The binder, a nanobody, covers a patch of loops and helices on a DUF59 domain-containing protein from Bacteroidota, where greasy side chains lie among charged ones and exposed backbone.

Target: MIEPKSDIEKDILLALQQVFDPEIPVNIYELGLIYGLEVDKANNVLVTMTLTSPNCPAADQLVEDVKSAVEDVPKVADVDIKIVFEPEWSMKMMSEAALLELGML

Starting nanobody: QVKLQESGGGLVQPGESLTLSCAVSVRSFEILILGWYRQAPGKQREMVASINNVGRTTYLDSVKGRFTVSRDNTKNTVKLQMNSLKPEDTAIYYCNALLPSGDELSSYWGQGTQVTVSS

Modelled complex:
């Protein structure tokens, strides 16, 4: 799980916790979809994330939801979302809270 | 290898109730995470209710107190009781099952059943 190093990163990660996967009833942060978060000196944000399936038909909508959620964070300038498929997502990437929510603990 | 079939949709007046049922054909029903999703025209599909293998439930905020999800592990069914229906609840309702296997989580969908609440 990505941990915040600054107040703006904390606010971004809290915003990401409001975005839910279209098929799994868990927010994308607790689901382990966020692989990286980079904020530059001008507060431009790059979110590196994956999908639970590489062929998810709702992928474009999820990306737009992520971008909108991060853009709404105070002081954030430009937002870019980078989708990657390495490492491949699996249940091992879920937080303990998410696993408990799904009944897997 | 999970097959789902929804039933119980229909046309109702505001304030009325409906019960949706989903028959699930699977080897190990008890390990599934089950849910009801809905999609209105021009909107993205949204989670309505989820029930895990030990009966813990989660609900969309707008349906809390009105909708109840339940499961019957002997009949391999999941149900959604929908009370105090509103026109905003009009949608196609889909049953979903998540099947854990090793490190993988597979998702299966039913065909959907239409719920229409007259305006």

All structures and binding effects here come from computation, not experiment. Numbering is sequential along each chain, with no antibody scheme. Every mutant is made from, and compared with, the best design so far, and swaps are always in the binder.

## Mutant 1

Problem: Summarise the binding consequence of proline 100 to alanine, in CDR3.

Solution: Reduced binding is predicted. Proline touches target Met91 and Met104; alanine keeps only Met91. Binder Asp103 and Ser107 also lose hydrogen bonds, suggesting that the rigid ring braces the loop.

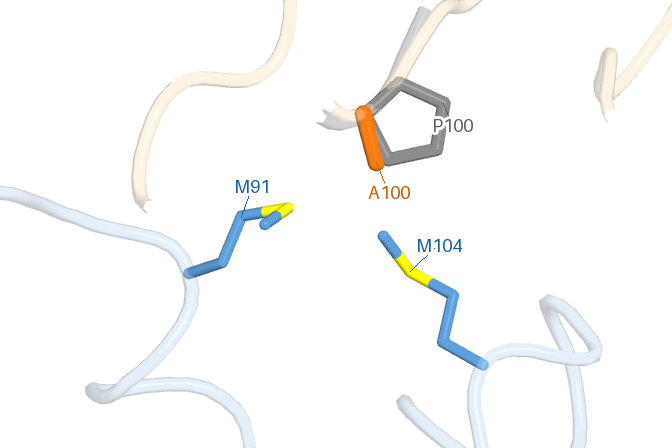
Proline 100 to alanine by Met91 and Met104, with the old side chain gray, the new orange and target residues blue. Here and below, any dashes link polar atoms that lie close in one sampled model; the discussion ignores those that don't recur across predictions.

## Mutant 2

Problem: Rate asparagine 52 to valine (CDR2) with serine 107 to isoleucine (CDR3).

Solution: Harmful, the prediction says, with no reliable pose. The original side chains hydrogen-bond to the target's Glu101 backbone and Glu23, respectively. Neither replacement can, but their effects cannot be separated.

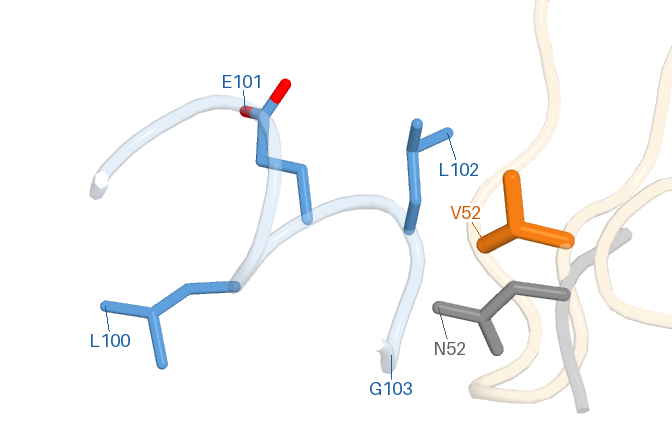
Asparagine 52 to valine, by target Glu101, Leu102 and Gly103.

## Mutant 3

Problem: State whether serine 50 to aspartate, in CDR2, is favourable for binding.

Solution: It looks neutral in the model. Both residues rest against target Pro25, and the added charge finds no partner.

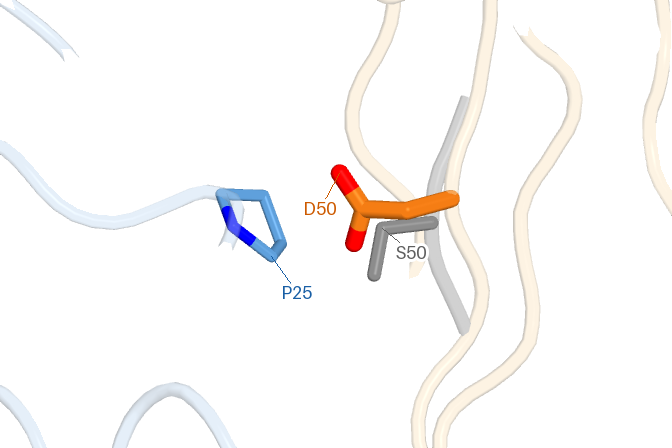
Serine 50 to aspartate, by target Pro25.

## Mutant 4

Problem: Could isoleucine 33 to histidine, in CDR1, weaken the interaction?

Solution: Unlikely; it is predicted to strengthen it greatly. Histidine keeps isoleucine's contact with target Leu102 and takes over target Pro25 from binder Ser50. Its flat ring may span the two better. This becomes the best design so far.

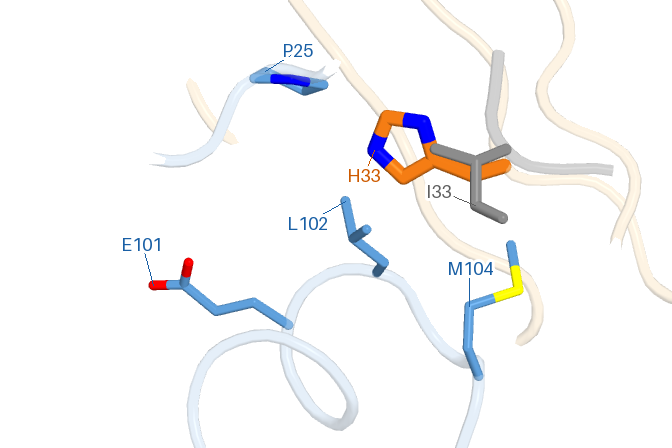
Isoleucine 33 to histidine, by target Pro25 and Leu102.

## Mutant 5

Problem: Summarise the effect of glutamate 104 to aspartate, in CDR3.

Solution: Computed binding is essentially unaltered. Either acid only grazes target Met91, so length probably matters little.

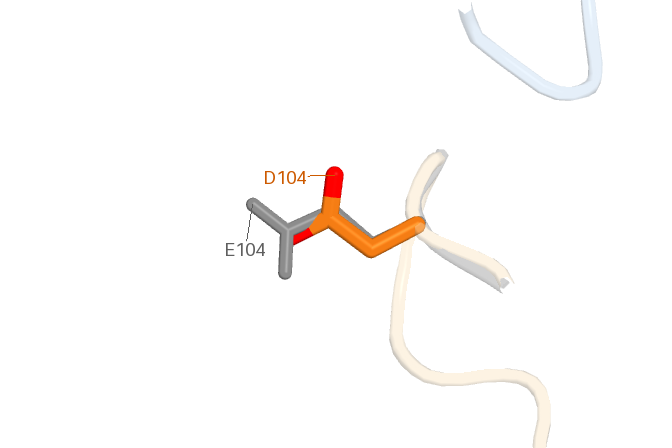
Glutamate 104 to aspartate, with no target residue close enough to draw.

## Mutant 6

Problem: Rate leucine 105 to methionine, in CDR3.

Solution: Harmful, by prediction. Methionine keeps leucine's contacts with target Ile24, Met91 and Met104 and adds Leu102. That does not explain the loss, though a flexible chain may cost more to fix in place.

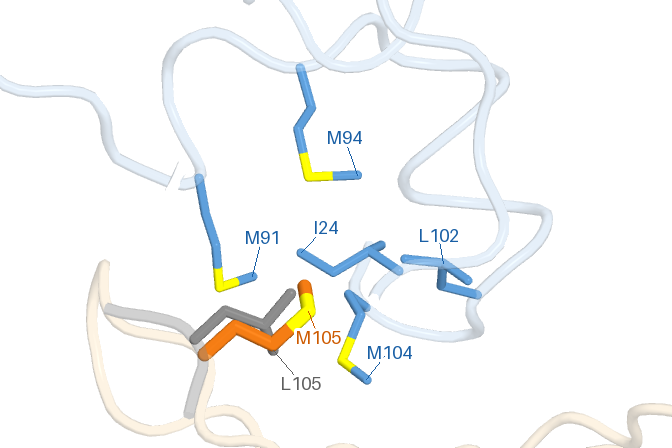
Leucine 105 to methionine, among target Ile24, Met91, Leu102 and Met104.

## Mutant 7

Problem: Is isoleucine 31 to methionine (CDR1) with leucine 98 to methionine (CDR3) favourable?

Solution: Strongly unfavourable in the model. Position 31 loses its faint touch on target Met104, while 98 leaves target Ile24 for Pro25, Leu102 and Met104. The pose shifts, pulling binder His33 off target Pro25 and Leu102. Neither swap can be blamed alone.

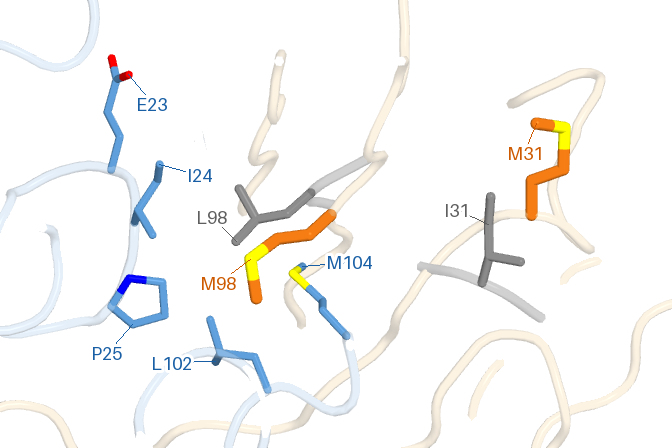
Leucine 98 to methionine and isoleucine 31 to methionine, with target Ile24, Pro25, Leu102 and Met104.

## Mutant 8

Problem: Could leucine 105 to valine weaken the interaction?

Solution: Yes, weakening is predicted. Valine holds target Met91 and Met104 and meets Trp89, but gives up Ile24. With methionine also worse, leucine's particular shape seems to matter.

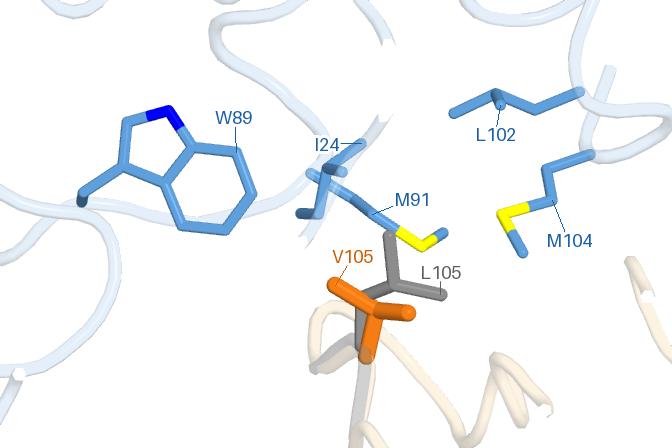
Leucine 105 to valine, among target Ile24, Trp89, Met91 and Met104.

## Mutant 9

Problem: Summarise the consequence of asparagine 52 to glycine.

Solution: Modelled binding is reduced. Without a side chain, the hydrogen bond to the target's Glu101 backbone and the packing on Leu102 and Gly103 disappear. A new salt bridge from binder Arg56 to target Glu101 apparently cannot compensate.

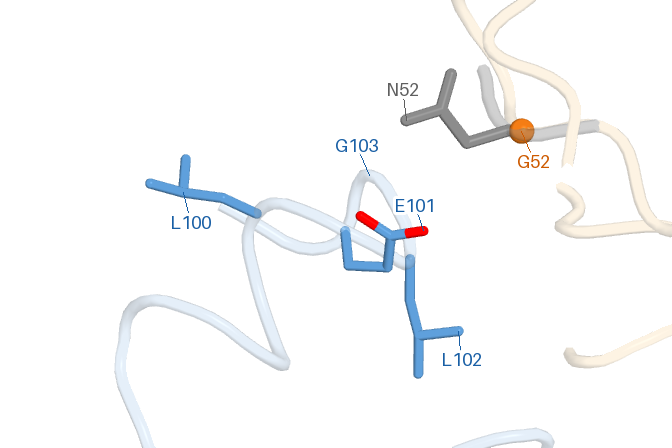
Asparagine 52 to glycine, by target Glu101, Leu102 and Gly103.

## Mutant 10

Problem: Rate leucine 98 to arginine with leucine 105 to tyrosine.

Solution: Very harmful in the prediction, which settles on no trustworthy pose. Both leucines lie against target Ile24. Charge or bulk could disrupt that greasy patch; this pair cannot show which.

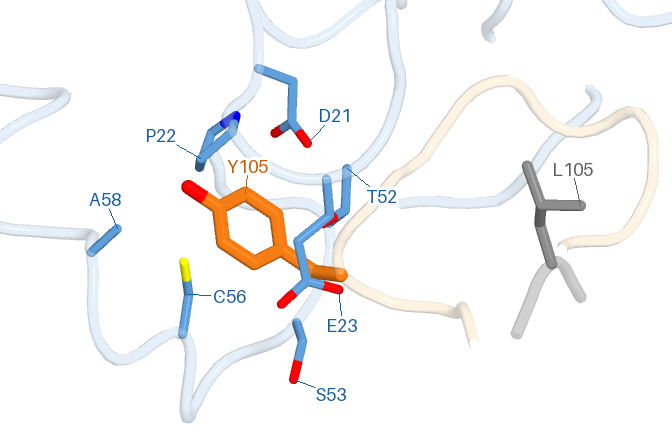
Leucine 105 to tyrosine, with the mutant overlaid on the earlier pose, near target Asp21, Pro22 and Glu23.

## Mutant 11

Problem: State whether histidine 33 to isoleucine with leucine 98 to serine is favourable.

Solution: The model finds it highly unfavourable, and the pose is uncertain. The swaps remove the ring on target Pro25 and Leu102 and the leucine on target Ile24. The starting design docks with Ile33, so small, polar Ser98 probably contributes.

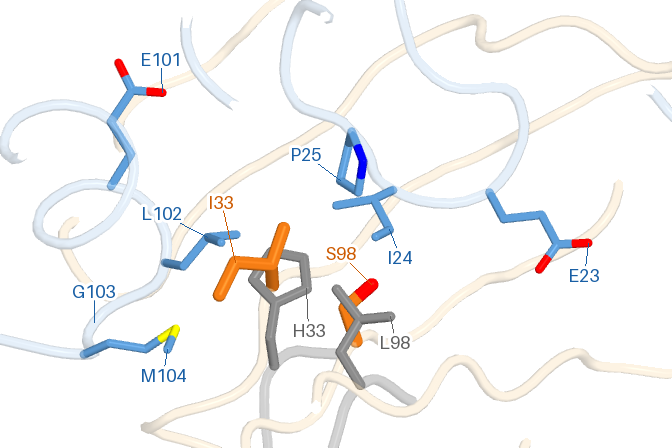
Histidine 33 to isoleucine and leucine 98 to serine, with target Ile24, Pro25 and Leu102.

## Mutant 12

Problem: Could leucine 105 to tyrosine alone weaken the interaction?

Solution: Yes, severely, by prediction. Even with binder Leu98 intact, no dependable pose emerges. The ring is probably too large for leucine's place among target Ile24, Met91 and Met104.

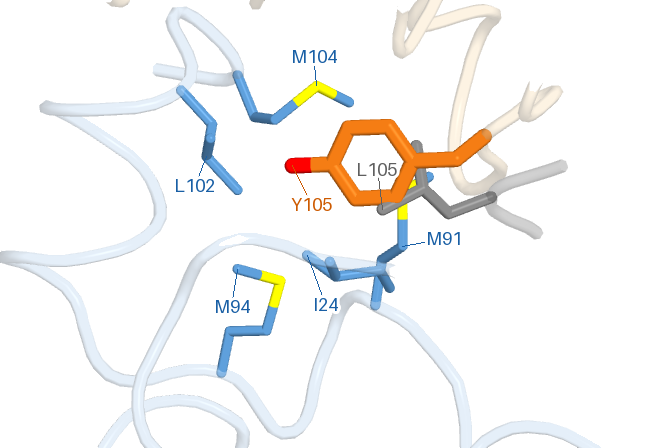
Leucine 105 to tyrosine, among target Ile24, Met91 and Met104.

## Mutant 13

Problem: Summarise the effect of proline 100 to leucine.

Solution: Much reduced binding is expected. Leucine still touches target Met91 and Met104, and binder Thr58 gains a hydrogen bond to target Glu101. But binder Thr58's neighbour in CDR2, Asn53, loses its bond to target Gly103, binder Asp103 its backbone bond to target Met91, and binder Leu105 its contact with target Ile24. As with alanine, loop shape seems to suffer.

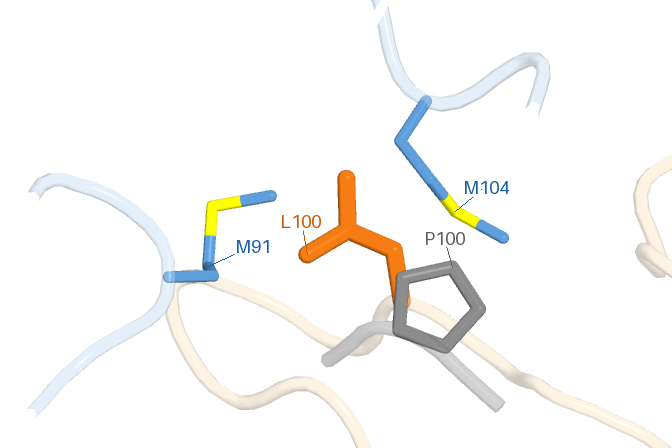
Proline 100 to leucine, by target Met91 and Met104.

## Mutant 14

Problem: Rate asparagine 52 to arginine.

Solution: Harmful, as computed. Packing on target Leu102 and Gly103 survives, but the hydrogen bond moves from the target's Glu101 backbone to that of Leu100. Asparagine's shorter reach seems to fit better.

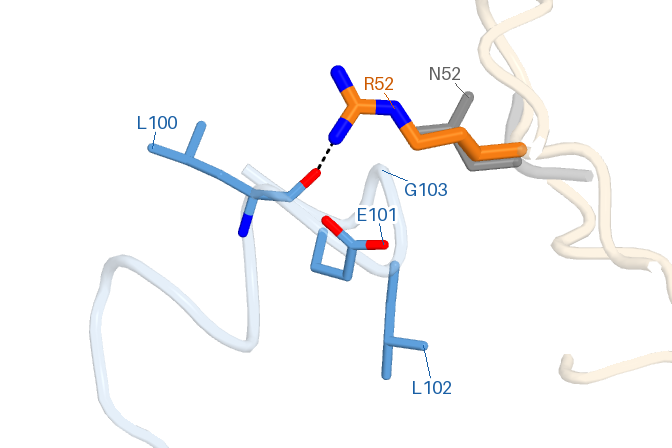
Asparagine 52 to arginine, by target Leu100, Glu101, Leu102 and Gly103.

## Mutant 15

Problem: State whether serine 107 to alanine is favourable.

Solution: Favourable, the model says. Alanine gives up serine's hydrogen bond to target Glu23 but still sits against it. Binder Trp109 now bonds to that glutamate, perhaps as the better partner, and binder Arg56 pairs with target Glu101. The swap is carried forward with His33.

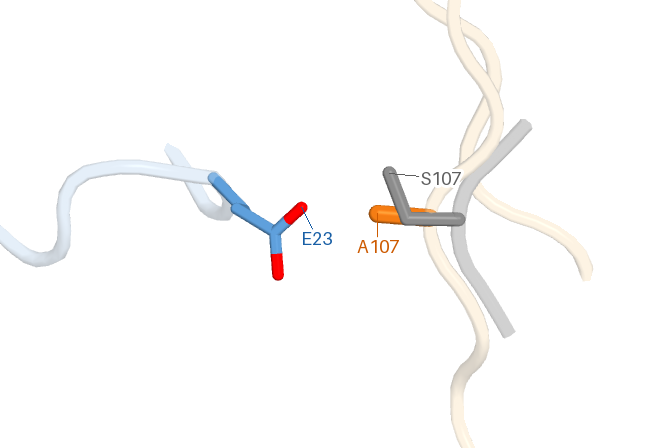
Serine 107 to alanine, by target Glu23.

## Mutant 16

Problem: Could histidine 33 to valine weaken the interaction?

Solution: Yes, it is expected to. Like isoleucine, valine reaches target Leu102 but leaves Pro25 to binder Ser50, again suggesting that the ring's span matters. Binder Arg56 also loses its salt bridge.

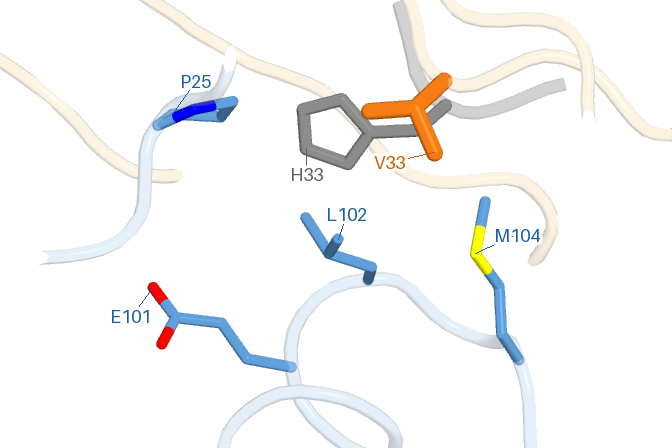
Histidine 33 to valine, by target Pro25 and Leu102.

## Mutant 17

Problem: Summarise the consequence of serine 28 to aspartate, in CDR1.

Solution: Predicted binding is about the same. Neither residue makes lasting contact with the target. Binder Arg56's salt bridge disappears at little apparent cost, and the swap is set aside.

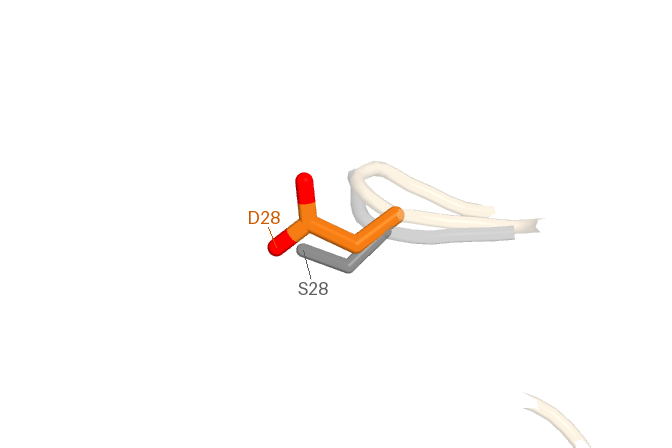
Serine 28 to aspartate, with no target residue near enough to show.

## Mutant 18

Problem: Rate leucine 105 to valine with alanine 107 to lysine.

Solution: Harmful, in the model. Lysine adds a salt bridge to target Glu23, a hydrogen bond to target Thr52 and contact with target Ile24. Valine, however, loses leucine's hold on target Ile24 and Trp89. Its earlier showing makes valine a suspect; lysine's own effect is unknown.

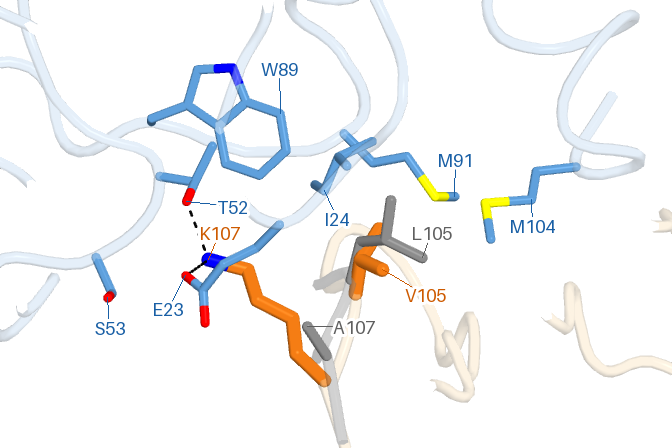
Leucine 105 to valine and alanine 107 to lysine, with target Glu23, Ile24, Thr52 and Trp89.

## Mutant 19

Problem: Is serine 28 to aspartate with asparagine 53 to threonine (CDR2) favourable?

Solution: Favourable, by prediction, and both swaps are kept. Position 28 stays clear of the target and looked neutral alone, which points to threonine. Like asparagine, it touches target Gly103 and bonds to its backbone, while binder Asn52 gains packing on target Leu102. These small changes only partly explain the gain.

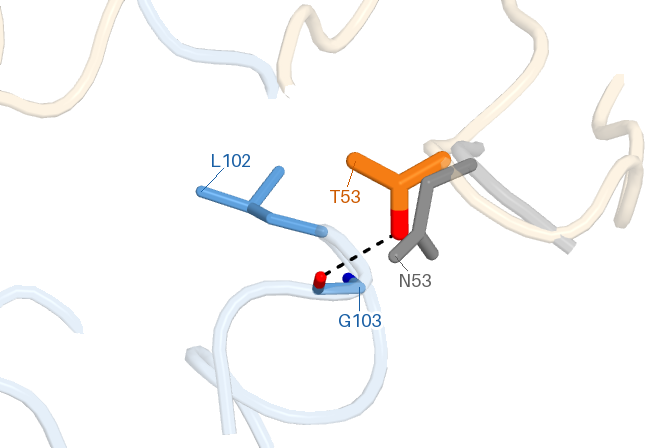
Asparagine 53 to threonine, by target Leu102 and Gly103.

## What the target wants

The best design overall carries Asp28, His33, Thr53 and Ala107, and is predicted to bind far better than the start, with a confidently modelled interface.

Final nanobody: QVKLQESGGGLVQPGESLTLSCAVSVRDFEILHLGWYRQAPGKQREMVASINTVGRTTYLDSVKGRFTVSRDNTKNTVKLQMNSLKPEDTAIYYCNALLPSGDELSAYWGQGTQVTVSS

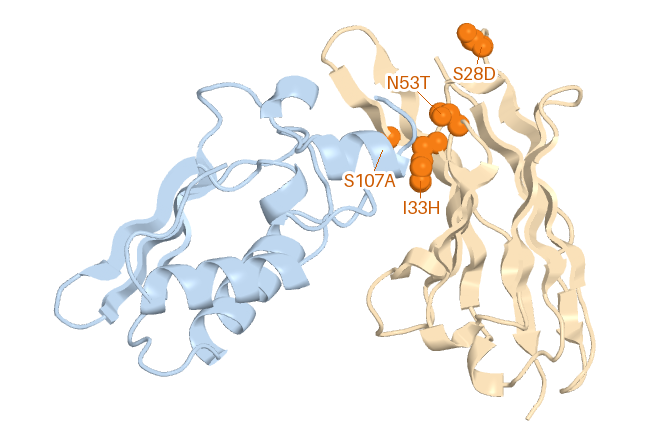
The final complex, target pale blue and binder pale orange, with side chains that differ from the start as orange spheres.

The predictions favor a closely fitted greasy centre: binder Leu98 and Leu105 over target Ile24, Pro100 against the target's Met91 and Met104, and the His33 ring across target Pro25 and Leu102.

Around it, they favor compact polar residues, binder Asn52 and Thr53, bonding to the target backbone at Glu101 and Gly103. Binder Tyr37 and Trp109 hold target Glu23, with a small alanine at 107 alongside, while binder Asp103 pairs with target Lys92. Binder positions 28, 50 and 104 tolerate aspartate.

The predictions argue against replacing binder Pro100 or Asn52, using branched aliphatic residues at 33, or reshaping Leu105, especially with an aromatic ring. Changes at 98 also fare badly, though only tested in pairs. Added contacts and salt bridges are no guarantee of better predicted binding.